# Point mutations in a minibinder against a plasmid stabilization system protein

The target was a plasmid stabilization system protein from Alphaproteobacteria.

Target sequence: MAFRLTPQAEMDIEEIASFIAVDSPSAAAGWYEKMLRRCRRLGEMPGLGVSRPEVRGGLRSLAAGNSLILYRQAADGAAEIVRVVHGARKWQDLLDG

Starting binder sequence: NEYEGLTEEELKKKIKKADKEARELLREFLERAKGINSSEAQRYGLGFSRFLMREAAKRAKKGKKEELKQAVEMLQFAKESVRKGIEILEELQ

Structure prediction before any mutation:
Amino acid sequence: MAFRLTPQAEMDIEEIASFIAVDSPSAAAGWYEKMLRRCRRLGEMPGLGVSRPEVRGGLRSLAAGNSLILYRQAADGAAEIVRVVHGARKWQDLLDG
Amino acid sequence: NEYEGLTEEELKKKIKKADKEARELLREFLERAKGINSSEAQRYGLGFSRFLMREAAKRAKKGKKEELKQAVEMLQFAKESVRKGIEILEELQ
Repeated sequence: MAFRLTPQAEMDIEEIASFIAVDSPSAAAGWYEKMLRRCRRLGEMPGLGVSRPEVRGGLRSLAAGNSLILYRQAADGAAEIVRVVHGARKWQDLLDG
Repeated sequence: NEYEGLTEEELKKKIKKADKEARELLREFLERAKGINSSEAQRYGLGFSRFLMREAAKRAKKGKKEELKQAVEMLQFAKESVRKGIEILEELQ
């Protein structure tokens, strides 16, 4: 199984990694790589996260340290990473838009 | 770490060498990626590696010894990320 990042999810990841890099480039690198490993795991096991129909039909979430990965399973079976949210940010508003 | 005893000039030389090596690996990745569709390979080979190279460049521009050490470390991570991308492409053979 595979994963894909939407353009916004790519931007989310890079923004978070850049924020961490201000204080520690090594921590940013570790965080980024760990995030990619979690995305791969979601591609292998799309049911790993929690269904979030109260936010949006088909949406699932996976907590990953201080981050939340929002994703859905695409029609071809791949995990499509929609957003990555860091910290205690109110992520429901990011999708209501 | 292994960079603690190096001068700024030695660190700048290591940055230049590591940057050149990372760029050579990127060219190899792009050649091998022709005709292979893998988001994971693209994330490691281009996404993560280019992020690390950009952060290394920011640190190298500041020029202080600690920033130069960070730049070298990030470039080594970038090289490893590209190698991971290449490895993924090879596994898709």

All structures and changes in binding described here were computed, not measured.

(1) M74F changed a residue in binder helix 3 that rested against target P25. The predicted verdict for binding was a large impairment. The mutant could not be placed reliably on the target, so its contacts offered no explanation.

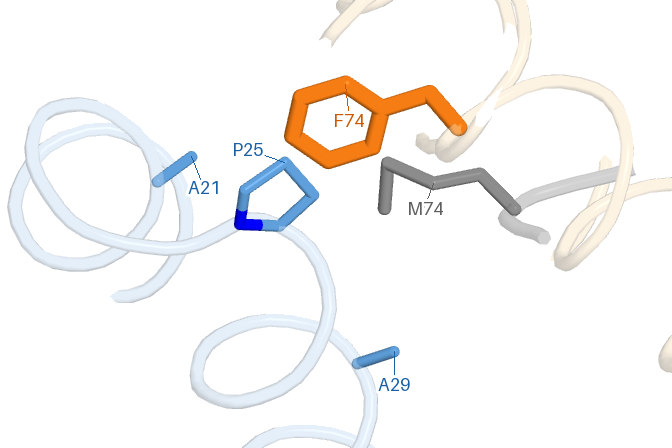
Binder mutation M74F, with the old side chain in gray, the new one in orange and target A21, P25 and A29 in blue. The close-ups each come from a single predicted structure, whose polar contacts are dashed; the text goes by what most predictions agree on, which may be fewer bonds.

(2) S39A replaced a helix 2 serine that hydrogen-bonded to the backbone of target F3 and lay against target R4. In the prediction, it came out behind the running best. Alanine only grazed both residues, although binder F77 gained contact with target S26. The serine hydroxyl probably helped to hold the binder against the target's strand.

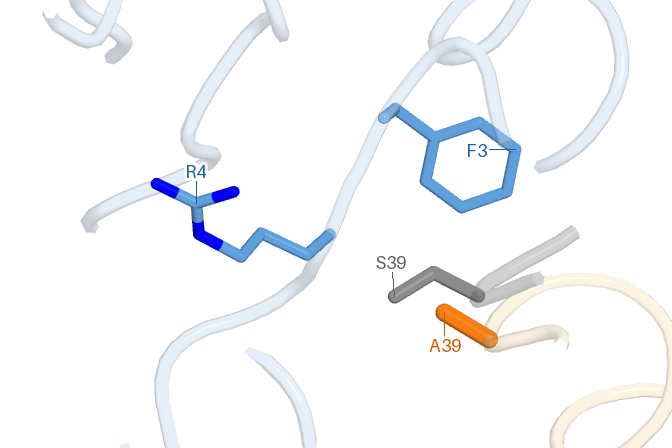
Binder mutation S39A beside target F3 and R4.

(3) R59K altered a helix 2 arginine that hydrogen-bonded to the backbone of target A21 and touched target P25. Placed in the running best, it shifted predicted binding unfavorably. Lysine kept the P25 contact but lost the hydrogen bond, suggesting that arginine's reach and hydrogen-bonding geometry mattered beyond its charge.

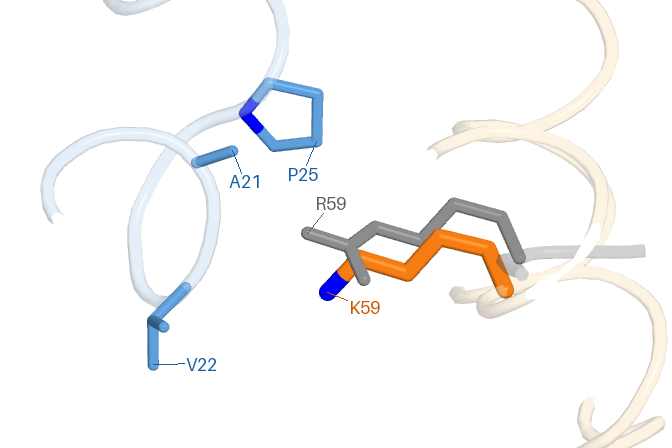
Binder mutation R59K with target A21, V22 and P25.

(4) Y44I exchanged a helix 2 tyrosine that leaned on target L36. Set against the running best, the mutant's computed binding was far inferior. No dependable arrangement of the complex emerged. A shorter, β-branched side chain may have been unable to cover the leucine as the ring did.

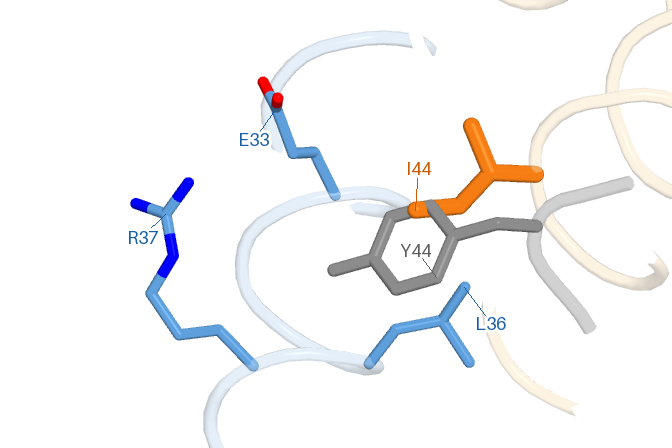
Binder mutation Y44I near target E33, L36 and R37.

(5) F48M changed a helix 2 residue seated against target A29, Y32, E33 and L36. In the modelled complex, the mutant bound more favorably than the running best, and F48M was carried forward. Methionine kept the same partners, while binder Y44 gained contact with target E33, binder F51 reached target E14, and binder E55 hydrogen-bonded to target S18. A flexible hydrophobic chain may have let the helix settle more closely than the rigid ring allowed.

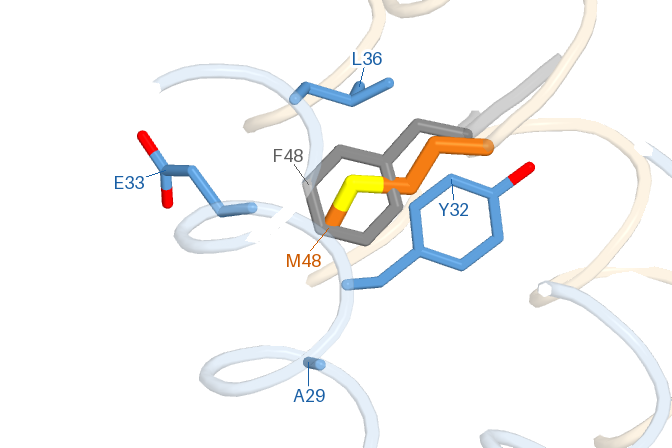
Binder mutation F48M with target A29, Y32, E33 and L36.

(6) F51R replaced a helix 2 ring that lay across target E14, A17, S18 and Y32. Against the target, this form was predicted to perform far worse than the running best. Its placement was uncertain. Despite the nearby glutamate, the site probably needed a nonpolar face against the target's alanine and tyrosine.

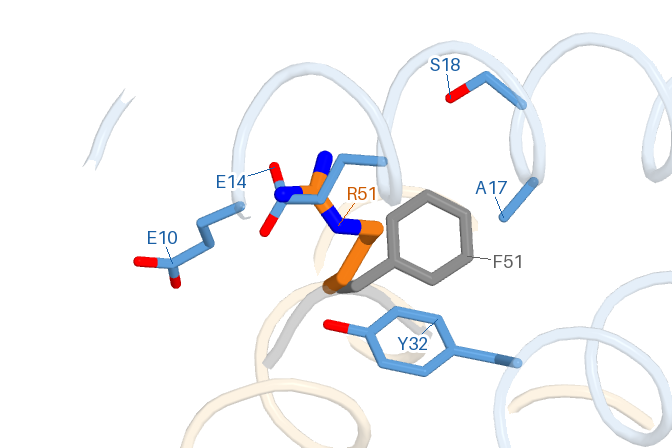
Binder mutation F51R, laid onto the earlier design's pose, with target E10, E14, A17, S18 and Y32.

(7) E55D shortened the helix 2 glutamate that hydrogen-bonded to target S18. The computed verdict was a severe impairment of binding. Aspartate lacked that bond and only brushed target A21. Since the charge was unchanged, side-chain length or aspartate's lower helix propensity may have been responsible.

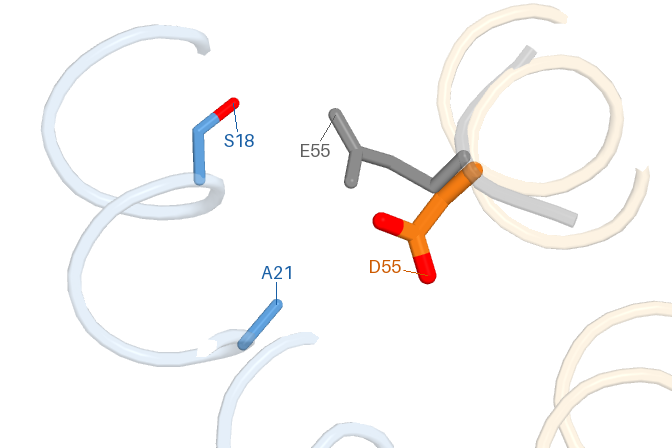
Binder mutation E55D beside target S18 and A21.

(8) E40Q neutralized a helix 2 residue that touched target F3 and formed a salt bridge with target R40. It came out behind the running best in predicted binding. Glutamine still contacted both residues but formed no salt bridge, which pointed to the charge pair as the useful feature.

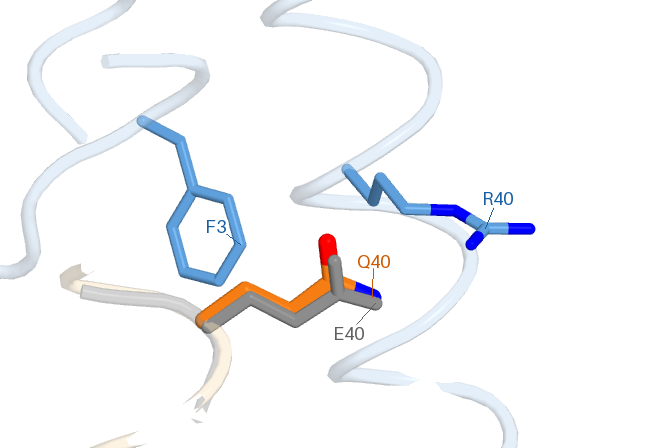
Binder mutation E40Q with target F3 and R40.

(9) M48T replaced the binder methionine lying against target A29, Y32, E33 and L36. Introduced into the running best, it shifted modelled binding very unfavorably. The prediction gave no trustworthy complex. Threonine was probably too short and polar to fill a patch that both methionine and phenylalanine had spanned.

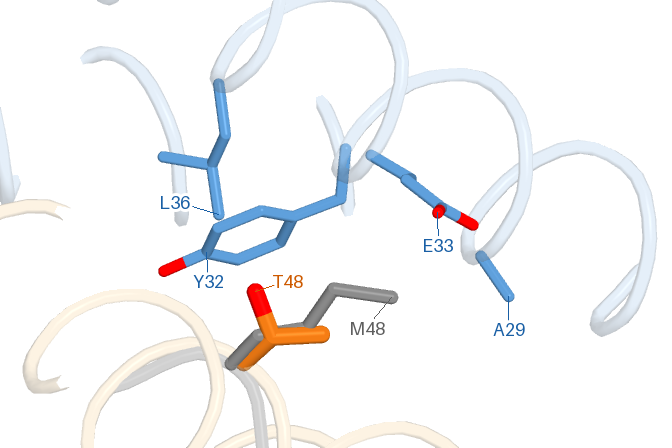
Binder mutation M48T, laid onto the earlier design's pose, with target A29, Y32, E33 and L36.

(10) L52Y enlarged a helix 2 residue in light contact with target A29. Compared with the running best, its predicted binding was greatly inferior. Tyrosine pressed on A29 and hydrogen-bonded to the backbone of target A28 and A29, and binder F77 gained contact with target P25. These additions did not explain the result, though the larger ring may have strained the local packing.

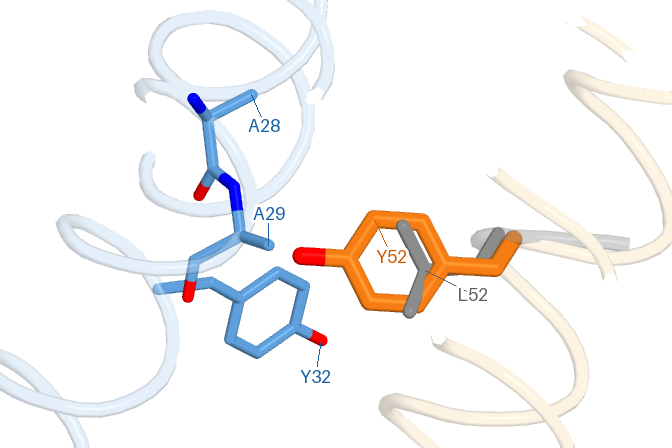
Binder mutation L52Y near target A28, A29 and Y32.

(11) L52V shortened the same binder leucine beside target A29. In the modelled complex, the mutant bound far less favorably than the running best. It had no well-defined position on the target. Together with mutant 10, this suggested that leucine's particular size and shape mattered, perhaps for packing within the binder.

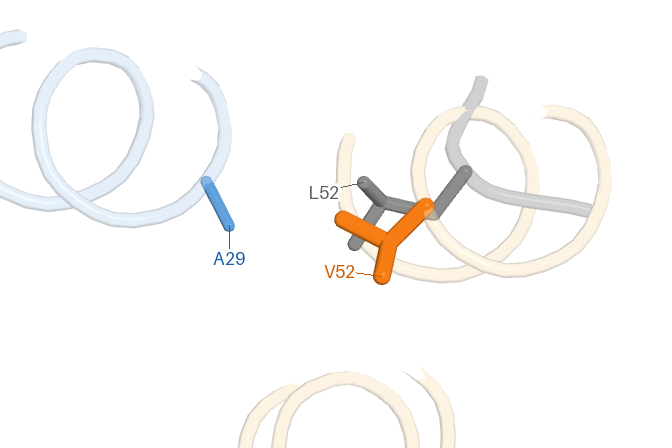
Binder mutation L52V beside target A29.

(12) M74R put a charge at the helix 3 position touching target P25. This form performed much worse than the running best in the prediction. No reliable contacts could be assigned, but the nonpolar proline ring was plausibly a poor partner for a charged group.

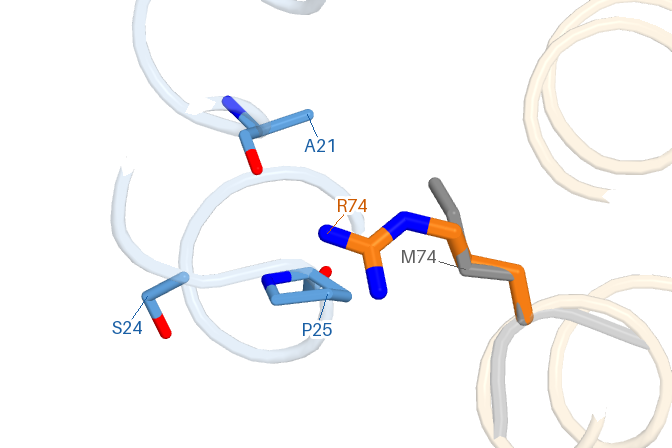
Binder mutation M74R, laid onto the earlier design's pose, with target A21, S24 and P25.

(13) M74F again replaced the methionine against target P25, now in a binder carrying F48M. The predicted verdict for binding was improvement, and the double mutant became the running best. Phenylalanine touched target A21 as well as P25, and binder E73 and F77 also came against P25, although binder E55 lost its hydrogen bond to target S18. Fuller packing around the proline probably supplied the gain. Only F48M separated this design from mutant 1, so the effect of the ring appeared to depend on binder position 48.

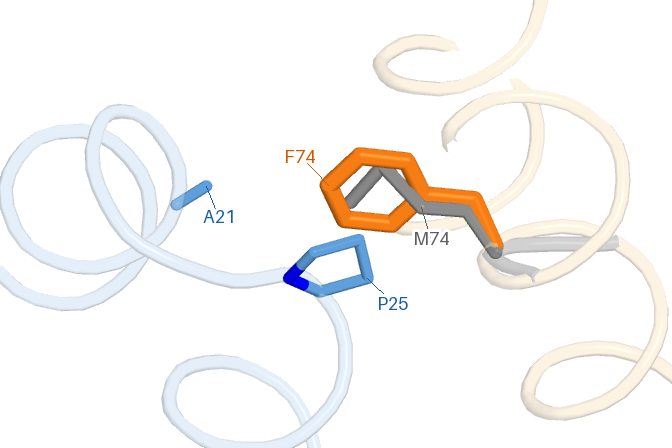
Binder mutation M74F with target A21 and P25.

(14) E55D was repeated in the new running best, where the glutamate only skimmed target S18 and A21. It came out far behind in computed binding. The complex was poorly defined. Because the hydrogen bond to target S18 was already absent, its loss could not be the cause, and weakening of the binder helix seemed more plausible.

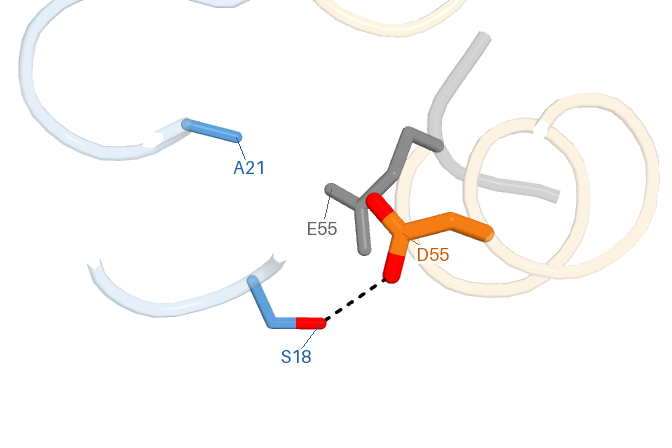
Binder mutation E55D near target S18 and A21.

(15) F77Y added a hydroxyl to a helix 3 ring that contacted target P25, S26 and A29. Placed in the running best, it left predicted binding about where it was and was not kept. Tyrosine had the same partners, and its hydroxyl apparently added little.

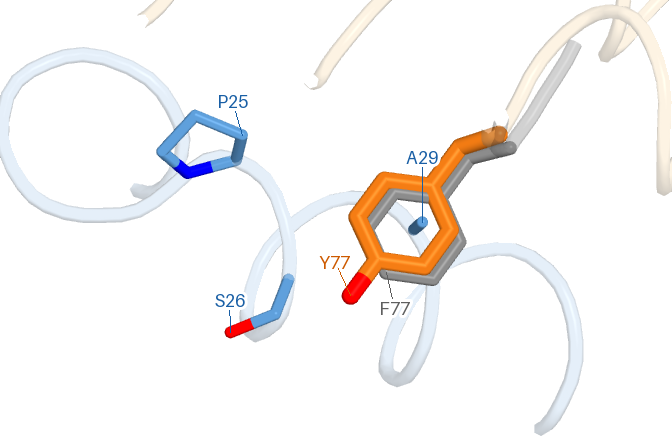
Binder mutation F77Y with target P25, S26 and A29.

(16) F77L removed that ring from its place against target P25, S26 and A29. Set against the running best, the mutant's modelled binding was essentially indistinguishable, and F77 was retained. Leucine kept P25 and A29 but not S26, while binder E55 regained its hydrogen bond to target S18. Hydrophobic bulk seemed sufficient here without aromaticity.

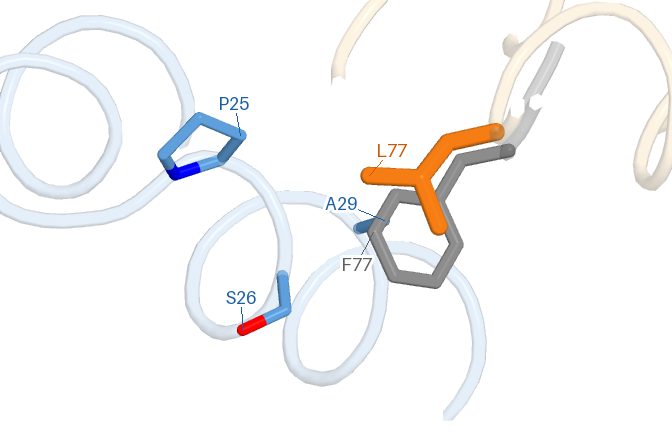
Binder mutation F77L with target P25, S26 and A29.

(17) E55I put a nonpolar residue in place of the binder glutamate that lightly touched target S18 and A21. The mutant was modelled to bind far less favorably than the running best. No credible binding geometry was obtained. Isoleucine, like aspartate, suits helices less well than glutamate, which offered one possible explanation for all the results at this position.

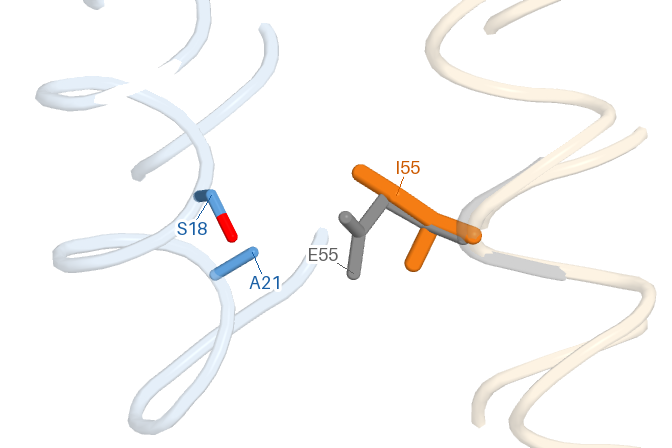
Binder mutation E55I, laid onto the earlier design's pose, with target S18 and A21.

(18) F51T replaced the binder ring covering target E14, A17, S18 and Y32. Against the target, its predicted performance was far worse than that of the running best. Its position could not be established. As with arginine, the loss of a broad hydrophobic surface was the likely cause.

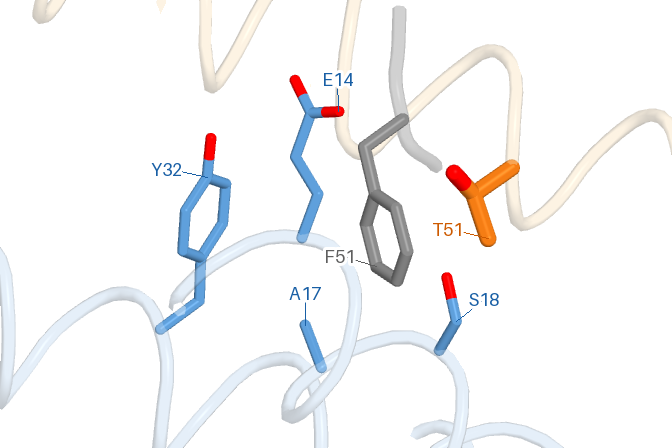
Binder mutation F51T near target E14, A17, S18 and Y32.

(19) R43L changed a helix 2 arginine that lay against target F3, L5 and L36 and formed a salt bridge with target E10. The computed verdict for binding was no appreciable change, and R43 was retained. Leucine touched the same residues without the salt bridge, and binder S39 lost its hydrogen bond to the backbone of target F3. A better hydrophobic fit may have offset these polar losses.

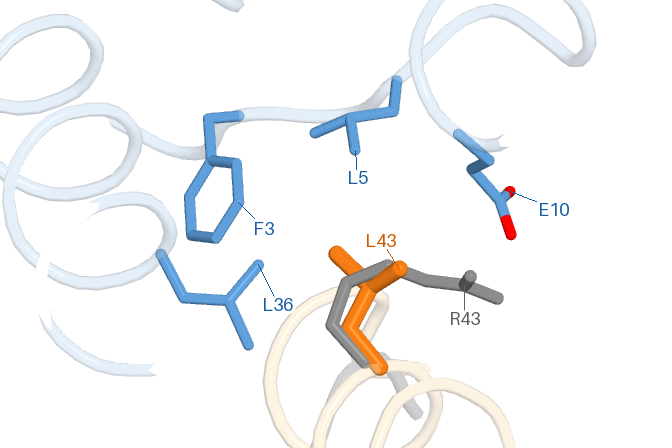
Binder mutation R43L with target F3, L5, E10 and L36.

The best design overall was F48M+M74F. It had a confidently modelled interface and was predicted to bind far better than the starting binder.

Final binder sequence: NEYEGLTEEELKKKIKKADKEARELLREFLERAKGINSSEAQRYGLGMSRFLMREAAKRAKKGKKEELKQAVEFLQFAKESVRKGIEILEELQ

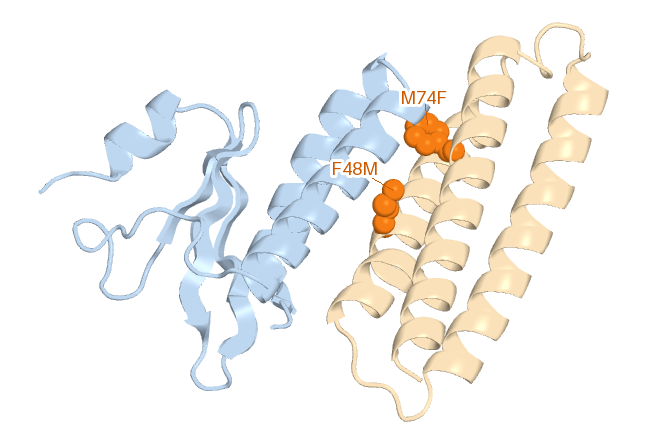
The whole final complex, with the target in pale blue, the binder in pale orange and the changed side chains, M48 and F74, as orange spheres.

The predictions favored a hydrophobic center on binder helix 2, with Y44, M48 and F51 covering the target surface around A17, A29, Y32 and L36. Flexible methionine was preferred at binder position 48, aromatic rings at 44 and 51, and leucine at 52. On helix 3, phenylalanine at 74 was favored against target A21 and P25, but only alongside M48. Binder position 77 accepted phenylalanine, tyrosine or leucine, and position 43 accepted arginine or leucine.

Around this center, the predictions favored keeping binder S39 and R59 for hydrogen bonds to the target backbone, binder E40 for its salt bridge with target R40, and glutamate at binder position 55 despite its sparse contacts. They most strongly disfavored the β-branched replacements tried at binder positions 44, 48, 51, 52 and 55, arginine at 51 or 74, tyrosine at 52, aspartate at 55, and phenylalanine at both 48 and 74 together.